A valine on one helix of the target, a STAS/SEC14 domain-containing protein from Thermodesulfobacteriota, sits at the heart of this site, with three side chains of the starting nanobody gathered around it. The structures and all the shifts in binding described here come from computation, not experiment.

Target sequence: MDNPRIEWIRKEGRRCLQFIFHGKFTETDARTAVEEWRQIIAAAPEEQIILIWNCLEMNDYDQQARTLWQNACKEMKNRIEVIWVITNSILIRMGASVISVFTSLKIKVVGSEKEIRI

Starting nanobody: EVQLVESGGGLVQPGGSLRLSCAASGFTFGDSLTAWFRQAPGKEREGVSGIFPDIGSTYYADSVKGRFTISSDNAKNTVYLQMNSLRPEDTAVYYCARQIDEETDGYYVLSKMYWGKGTLVTVSS

Predicted structure:
């Protein structure tokens, strides 16, 4: 179904936008999710937002999906405070590193949700 | 001691070519991201190209796709950036950077890179 699932959550008194990925993140998934993400950002107050990319159940992505996601990050850069990536996968960490290089966003990679500090 | 040394910069006419080299000492490039960044006067530093040398995966900014090629020679512990069809807007100091292998929770990816000193590329008539 939706991949990622996008939802607001609270962590340590702050609202965070969580993206919950699973399985393989495809180009089709990315096109749909980017549009939903844009709408959520447009409807939110103009403050910067803490993002959480929960990738614990994610095991793969195609390169076009990563490219679309990277471009969305660049488009919305001024609305992003920091991105937390939760993964134990070398492949997912590599994708996050590429996105970091081409967006200059603050991206932190951790192995579990408990390691997030707000 | 970990060092990255860039070379190959210089003055070239529009349409010309240059090859930048990034030689590493004190570590091997391995399976971590190595990337070229550039910073033109008055502009923010930007990512240009990246490579994971062991698997050979390469990445490019849209502004340089088709003109620049990143590669590695693992035996020489060196990463290259071949720059063809150069334009005046490619003028910048080019930096080589390599992601640190250290597994440290919570560190920002870009704040944990080894950086070279840079090499100047000037594209001008």

Numbering runs sequentially along each chain, with no antibody scheme. That valine is target V101, met by binder L33, A35 and F37. The binder's CDR2 covers neighbouring M94, V98 and F102, while CDR3 runs alongside the target strand containing I107 and K108. Each round makes one substitution in the reference, meaning the best design so far.

Round 1 tries G106F in CDR3, and predicted binding is about unchanged. The glycine only grazes target K108, V109 and V110, whereas the phenylalanine rests against target V109. There seems to be room for a ring but little reward for it, so the glycine stays.

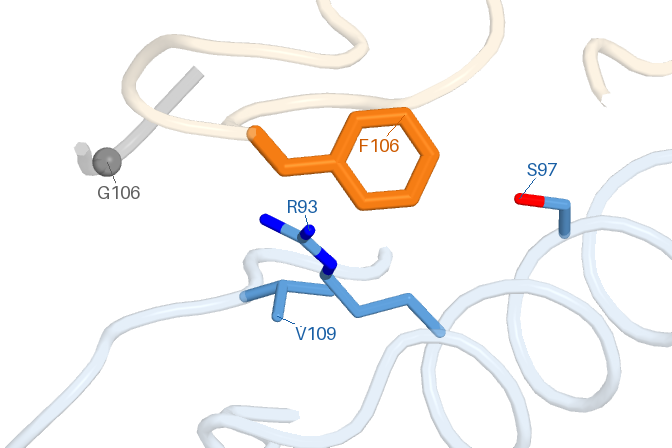
G106F with the old binder laid onto the new pose, showing the old side chain in gray, the new one in orange and target R93, S97 and V109 in blue. Throughout, dashed lines are the polar contacts of just the one model drawn; some don't hold up in repeat predictions, and the text doesn't count them.

Round 2, F52L in CDR2, brings a large predicted loss. The phenylalanine lies against target M94 and V98, and the leucine variant cannot be placed reliably on the target. A broad ring probably covers this hydrophobic patch better than leucine can, though there are no trustworthy new contacts to compare.

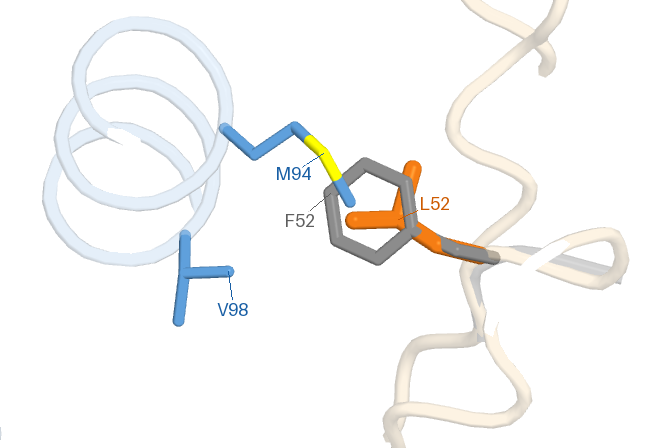
F52L laid onto the earlier design's pose, with target M94 and V98.

In round 3, A35L in CDR1 is expected to hurt badly. The alanine touches target V101, and the leucine reaches F102 as well. Binder Y107 and M113 pick up contacts, but L33 comes off target V101 and A61 off target F102. The extra bulk may disturb a cluster that already fits closely.

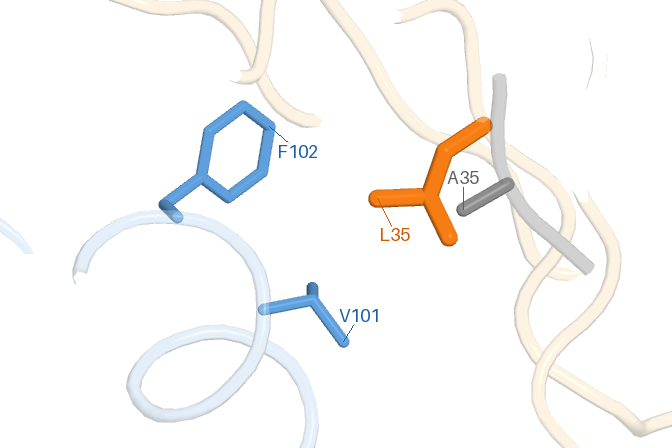
A35L beside target V101 and F102.

Round 4 makes S111G in CDR3, a predicted gain. The serine has no lasting contact with the target, while the glycine's backbone hydrogen-bonds to target S100. Glycine allows backbone angles that other residues resist, which may let the loop settle more comfortably. This variant becomes the reference.

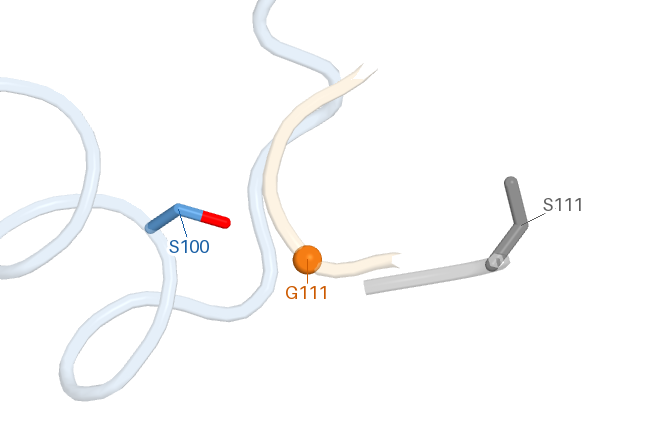
S111G and target S100, with the old binder laid onto the new pose.

Y107E, the CDR3 substitution of round 5, is expected to help. The tyrosine leans on target K108 and V110, whereas the glutamate only brushes those two, W84 and V109. The hydrogen bond from binder G111 also disappears. Closer packing clearly isn't the explanation, but a negative charge near target K108 may be. Y107E joins S111G in the reference.

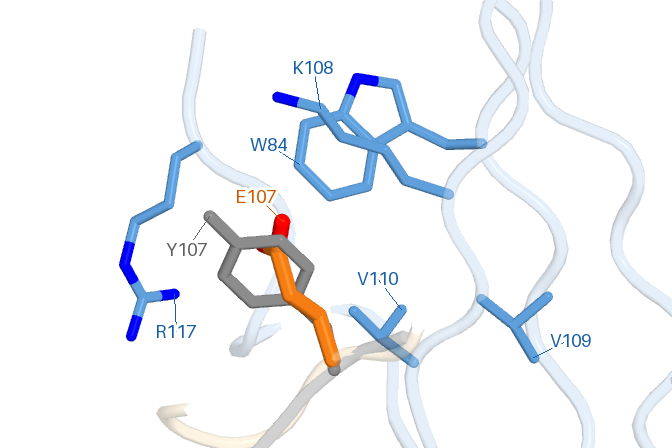
Y107E among target W84, K108, V109, V110 and R117.

Round 6 tests D105G in CDR3, and the predicted loss is large. Neither residue holds a steady contact with the target, and the only addition is binder E107 meeting target W84, so the contacts don't account for the result. Perhaps the aspartate helps shape the loop, or its charge suits the basic surface nearby.

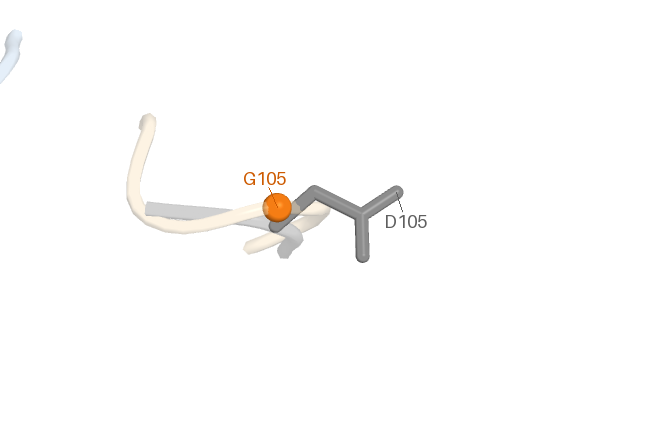
D105G, with no target residue close enough to be drawn.

For round 7, Y59F in CDR2 is expected to hurt considerably. Both rings sit against target R66, V98 and F102. Elsewhere, binder I55 and E107 gain contacts, while A35 loses target V101 and Y108 loses target V109. Only a hydroxyl has been removed, so that polar tip appears to matter, although the ring's own contacts don't show why.

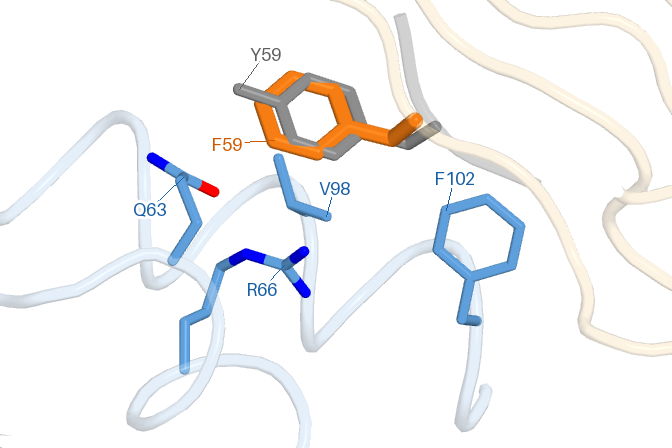
Y59F with target Q63, R66, V98 and F102.

Round 8 introduces D101Q in CDR3 and gives a large predicted loss. The aspartate's salt bridge with target R93 is replaced by hydrogen bonds to R93 and S97. Binder I55, Q99 and E107 add contacts, but A35 and A61 part from target V101 and F102. Either the missing charge or the shifted packing could be responsible, and this round cannot separate them.

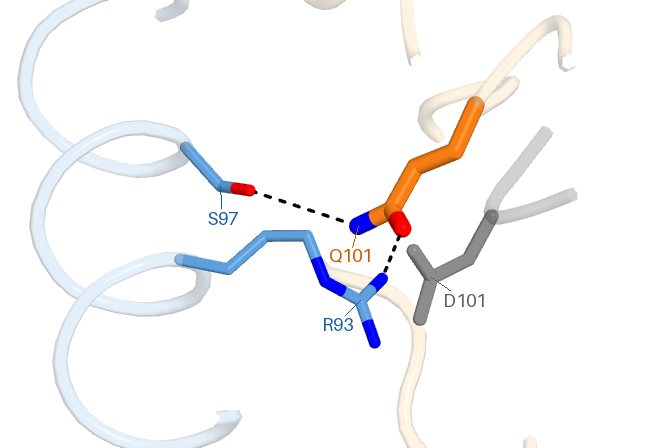
D101Q next to target R93 and S97.

In round 9, L110I in CDR3 produces a steep predicted loss. The leucine nestles against target A96, I107 and V109, with a backbone hydrogen bond to I107. Isoleucine keeps most of this but trades A96 for S97, and binder Y108 slips off target V109. Since the two side chains are the same size, shape is the likely issue: isoleucine branches right next to the backbone.

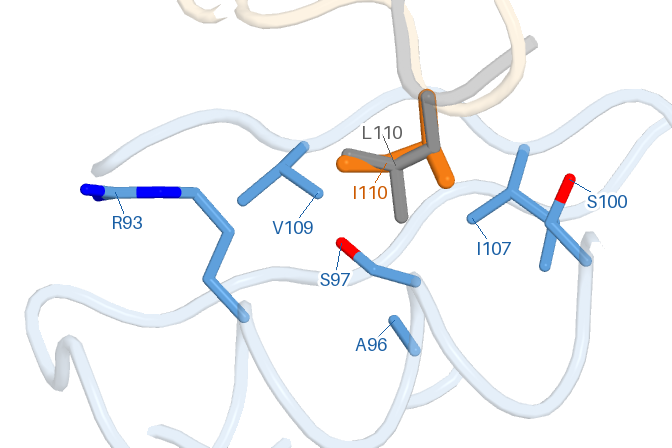
L110I surrounded by target R93, A96, S97, S100, I107 and V109.

Round 10 puts Y59E into CDR2, which is expected to hurt a great deal. The glutamate still touches target V98 and F102, and it forms a salt bridge with R66 where the tyrosine simply packed. Binder I55 and E107 gain contacts, while A35, A61 and Y108 each lose one. A charge pair apparently cannot make up for losing a ring beside two hydrophobic residues.

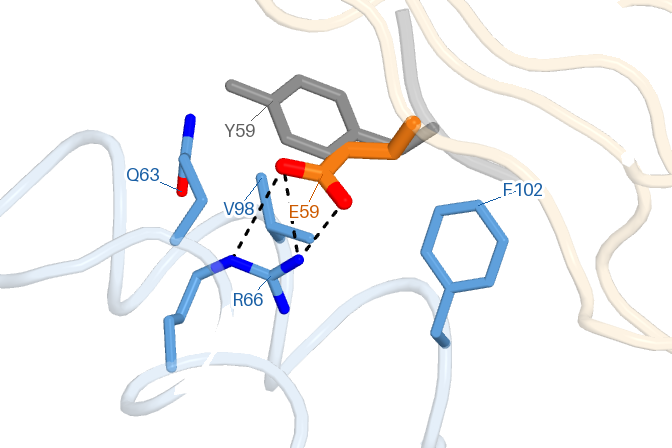
Y59E facing target Q63, R66, V98 and F102.

With G106N in CDR3, round 11 yields a predicted loss. Glycine and asparagine alike only skim target V109, V110, G111 and E115, so the local contacts offer no explanation. Further away, binder I55 gains a contact and A35 and Y108 each lose one. Bulk alone is a doubtful cause, since phenylalanine is tolerated here in the starting design.

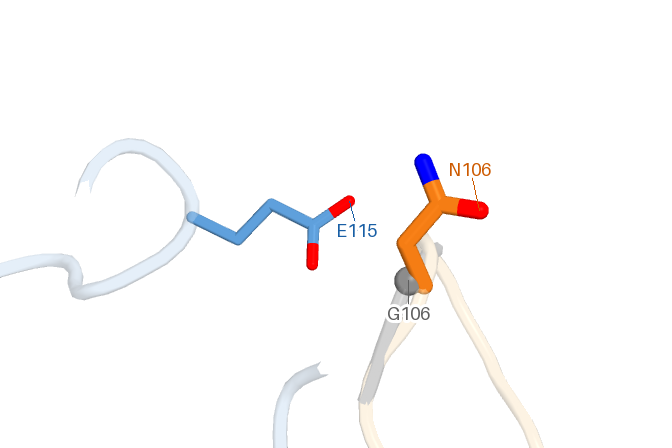
G106N near target E115.

Round 12, G50H in CDR2, is expected to hurt severely. The glycine lies just within reach of target F102, and with histidine there is no dependable model of the complex. The likeliest reading is that a ring has no room in this part of the interface.

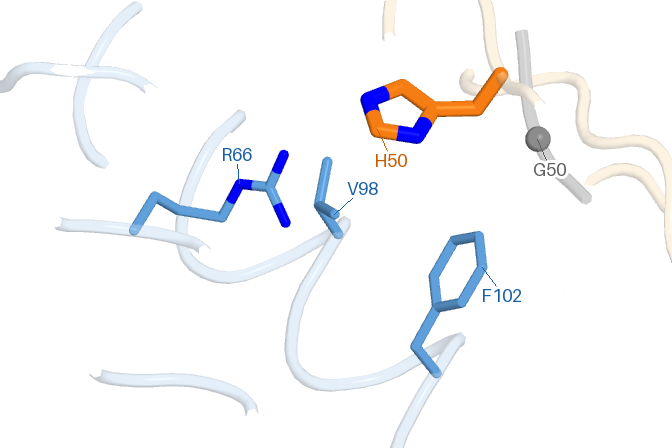
G50H with target R66, V98 and F102.

Round 13 tries Y59H in CDR2, for a predicted loss that is milder than those of Y59F and Y59E. Histidine keeps the tyrosine's contacts with target V98 and F102 and hydrogen-bonds to R66, while binder I55 and E107 gain contacts. Together, the three variants suggest that this position wants both a ring and a polar group. Histidine offers both, but in a smaller form than tyrosine.

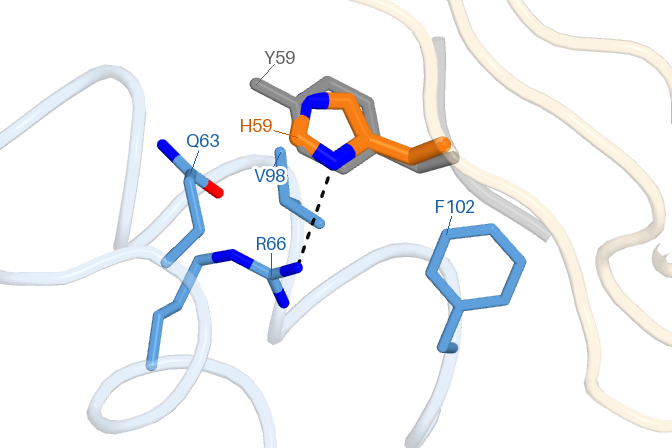
Y59H alongside target Q63, R66, V98 and F102.

In round 14, L110T in CDR3 comes with a large predicted loss. Threonine retains the backbone pairing with target I107 and adds another hydrogen bond to that backbone, but gives up the leucine's packing against A96, I107 and V109. Binder D101 also loses its salt bridge, though I55 and E107 gain contacts. As with isoleucine, an intact backbone pairing seems insufficient without leucine's hydrophobic fit.

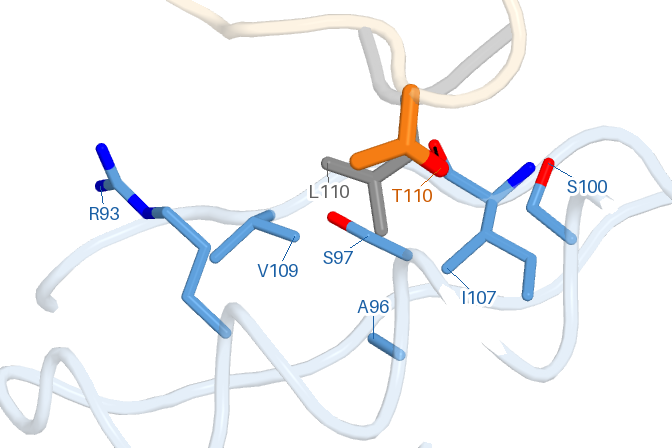
L110T amid target R93, A96, S97, S100, I107 and V109.

Round 15 makes V109D in the binder's CDR3, and it is expected to help greatly. The valine makes only glancing contact with target I107 and K108, whereas the aspartate forms a salt bridge with K108. Binder E107 also settles against target W84. The gain plausibly comes from giving the lysine a charged partner while sacrificing almost no packing. V109D is carried into the reference.

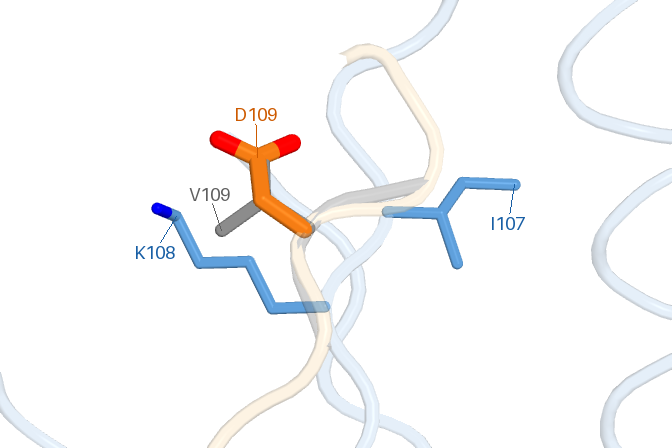
Binder V109D beside target I107 and K108.

Round 16 tests D101L in CDR3, which is expected to make little difference. Leucine lies against target R93 in place of the salt bridge, and binder Y108 loses its contact with that arginine. Packing along the arginine's side chain may compensate for the missing charge. That makes charge alone a shaky explanation for D101Q, although the two rounds use different references. The aspartate is kept.

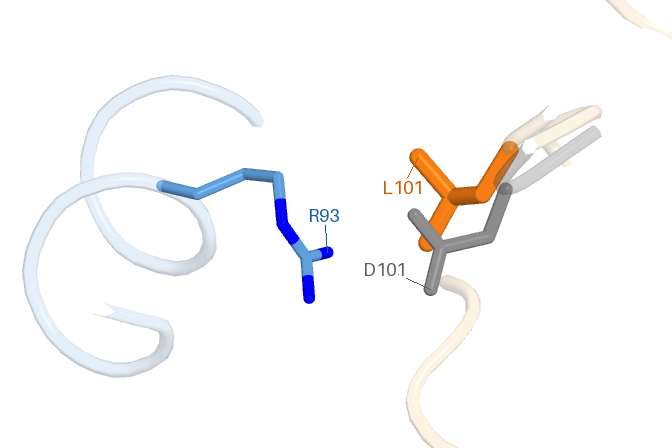
D101L against target R93.

The best design overall is the one from round 15. It carries S111G, Y107E and V109D, has a confidently modelled interface, and is predicted to bind far better than the starting nanobody.

Final sequence: EVQLVESGGGLVQPGGSLRLSCAASGFTFGDSLTAWFRQAPGKEREGVSGIFPDIGSTYYADSVKGRFTISSDNAKNTVYLQMNSLRPEDTAVYYCARQIDEETDGEYDLGKMYWGKGTLVTVSS

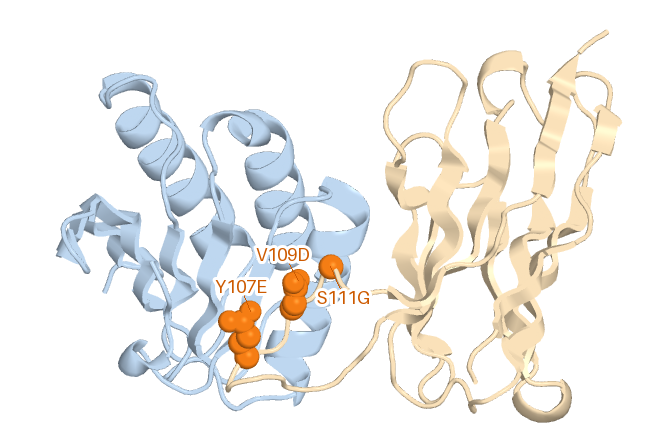
The whole final complex, with the target in pale blue, the binder in pale orange and the side chains that differ from the start as orange spheres.

On the target's helical face, the predictions favor a close, largely hydrophobic fit. Binder L33, A35 and F37 surround target V101, and binder A61 meets F102. Position 52 does better with an aromatic ring over target M94 and V98, and position 59 with tyrosine, hydroxyl included, against R66, V98 and F102. Binder positions 35 and 50 appear best kept small.

Along the target's strand, they favor a CDR3 that pairs backbone to backbone through Y108 and L110, with leucine's particular shape at 110 and glycine at 111. Acidic residues suit binder positions 107 and 109: in the final model both form salt bridges with target K108, and E107 also reaches R117 and W84. Binder D105, whose backbone ends up hydrogen-bonded to target R117, is worth keeping, while position 101 accepts aspartate or leucine against R93 but fares poorly with glutamine.

The things to avoid are crowding the small positions, trimming the CDR2 aromatics, putting asparagine at 106 or a beta-branched residue at 110, and trading established hydrophobic packing for a polar bond. New negative charge is predicted to pay off where CDR3 passes target K108.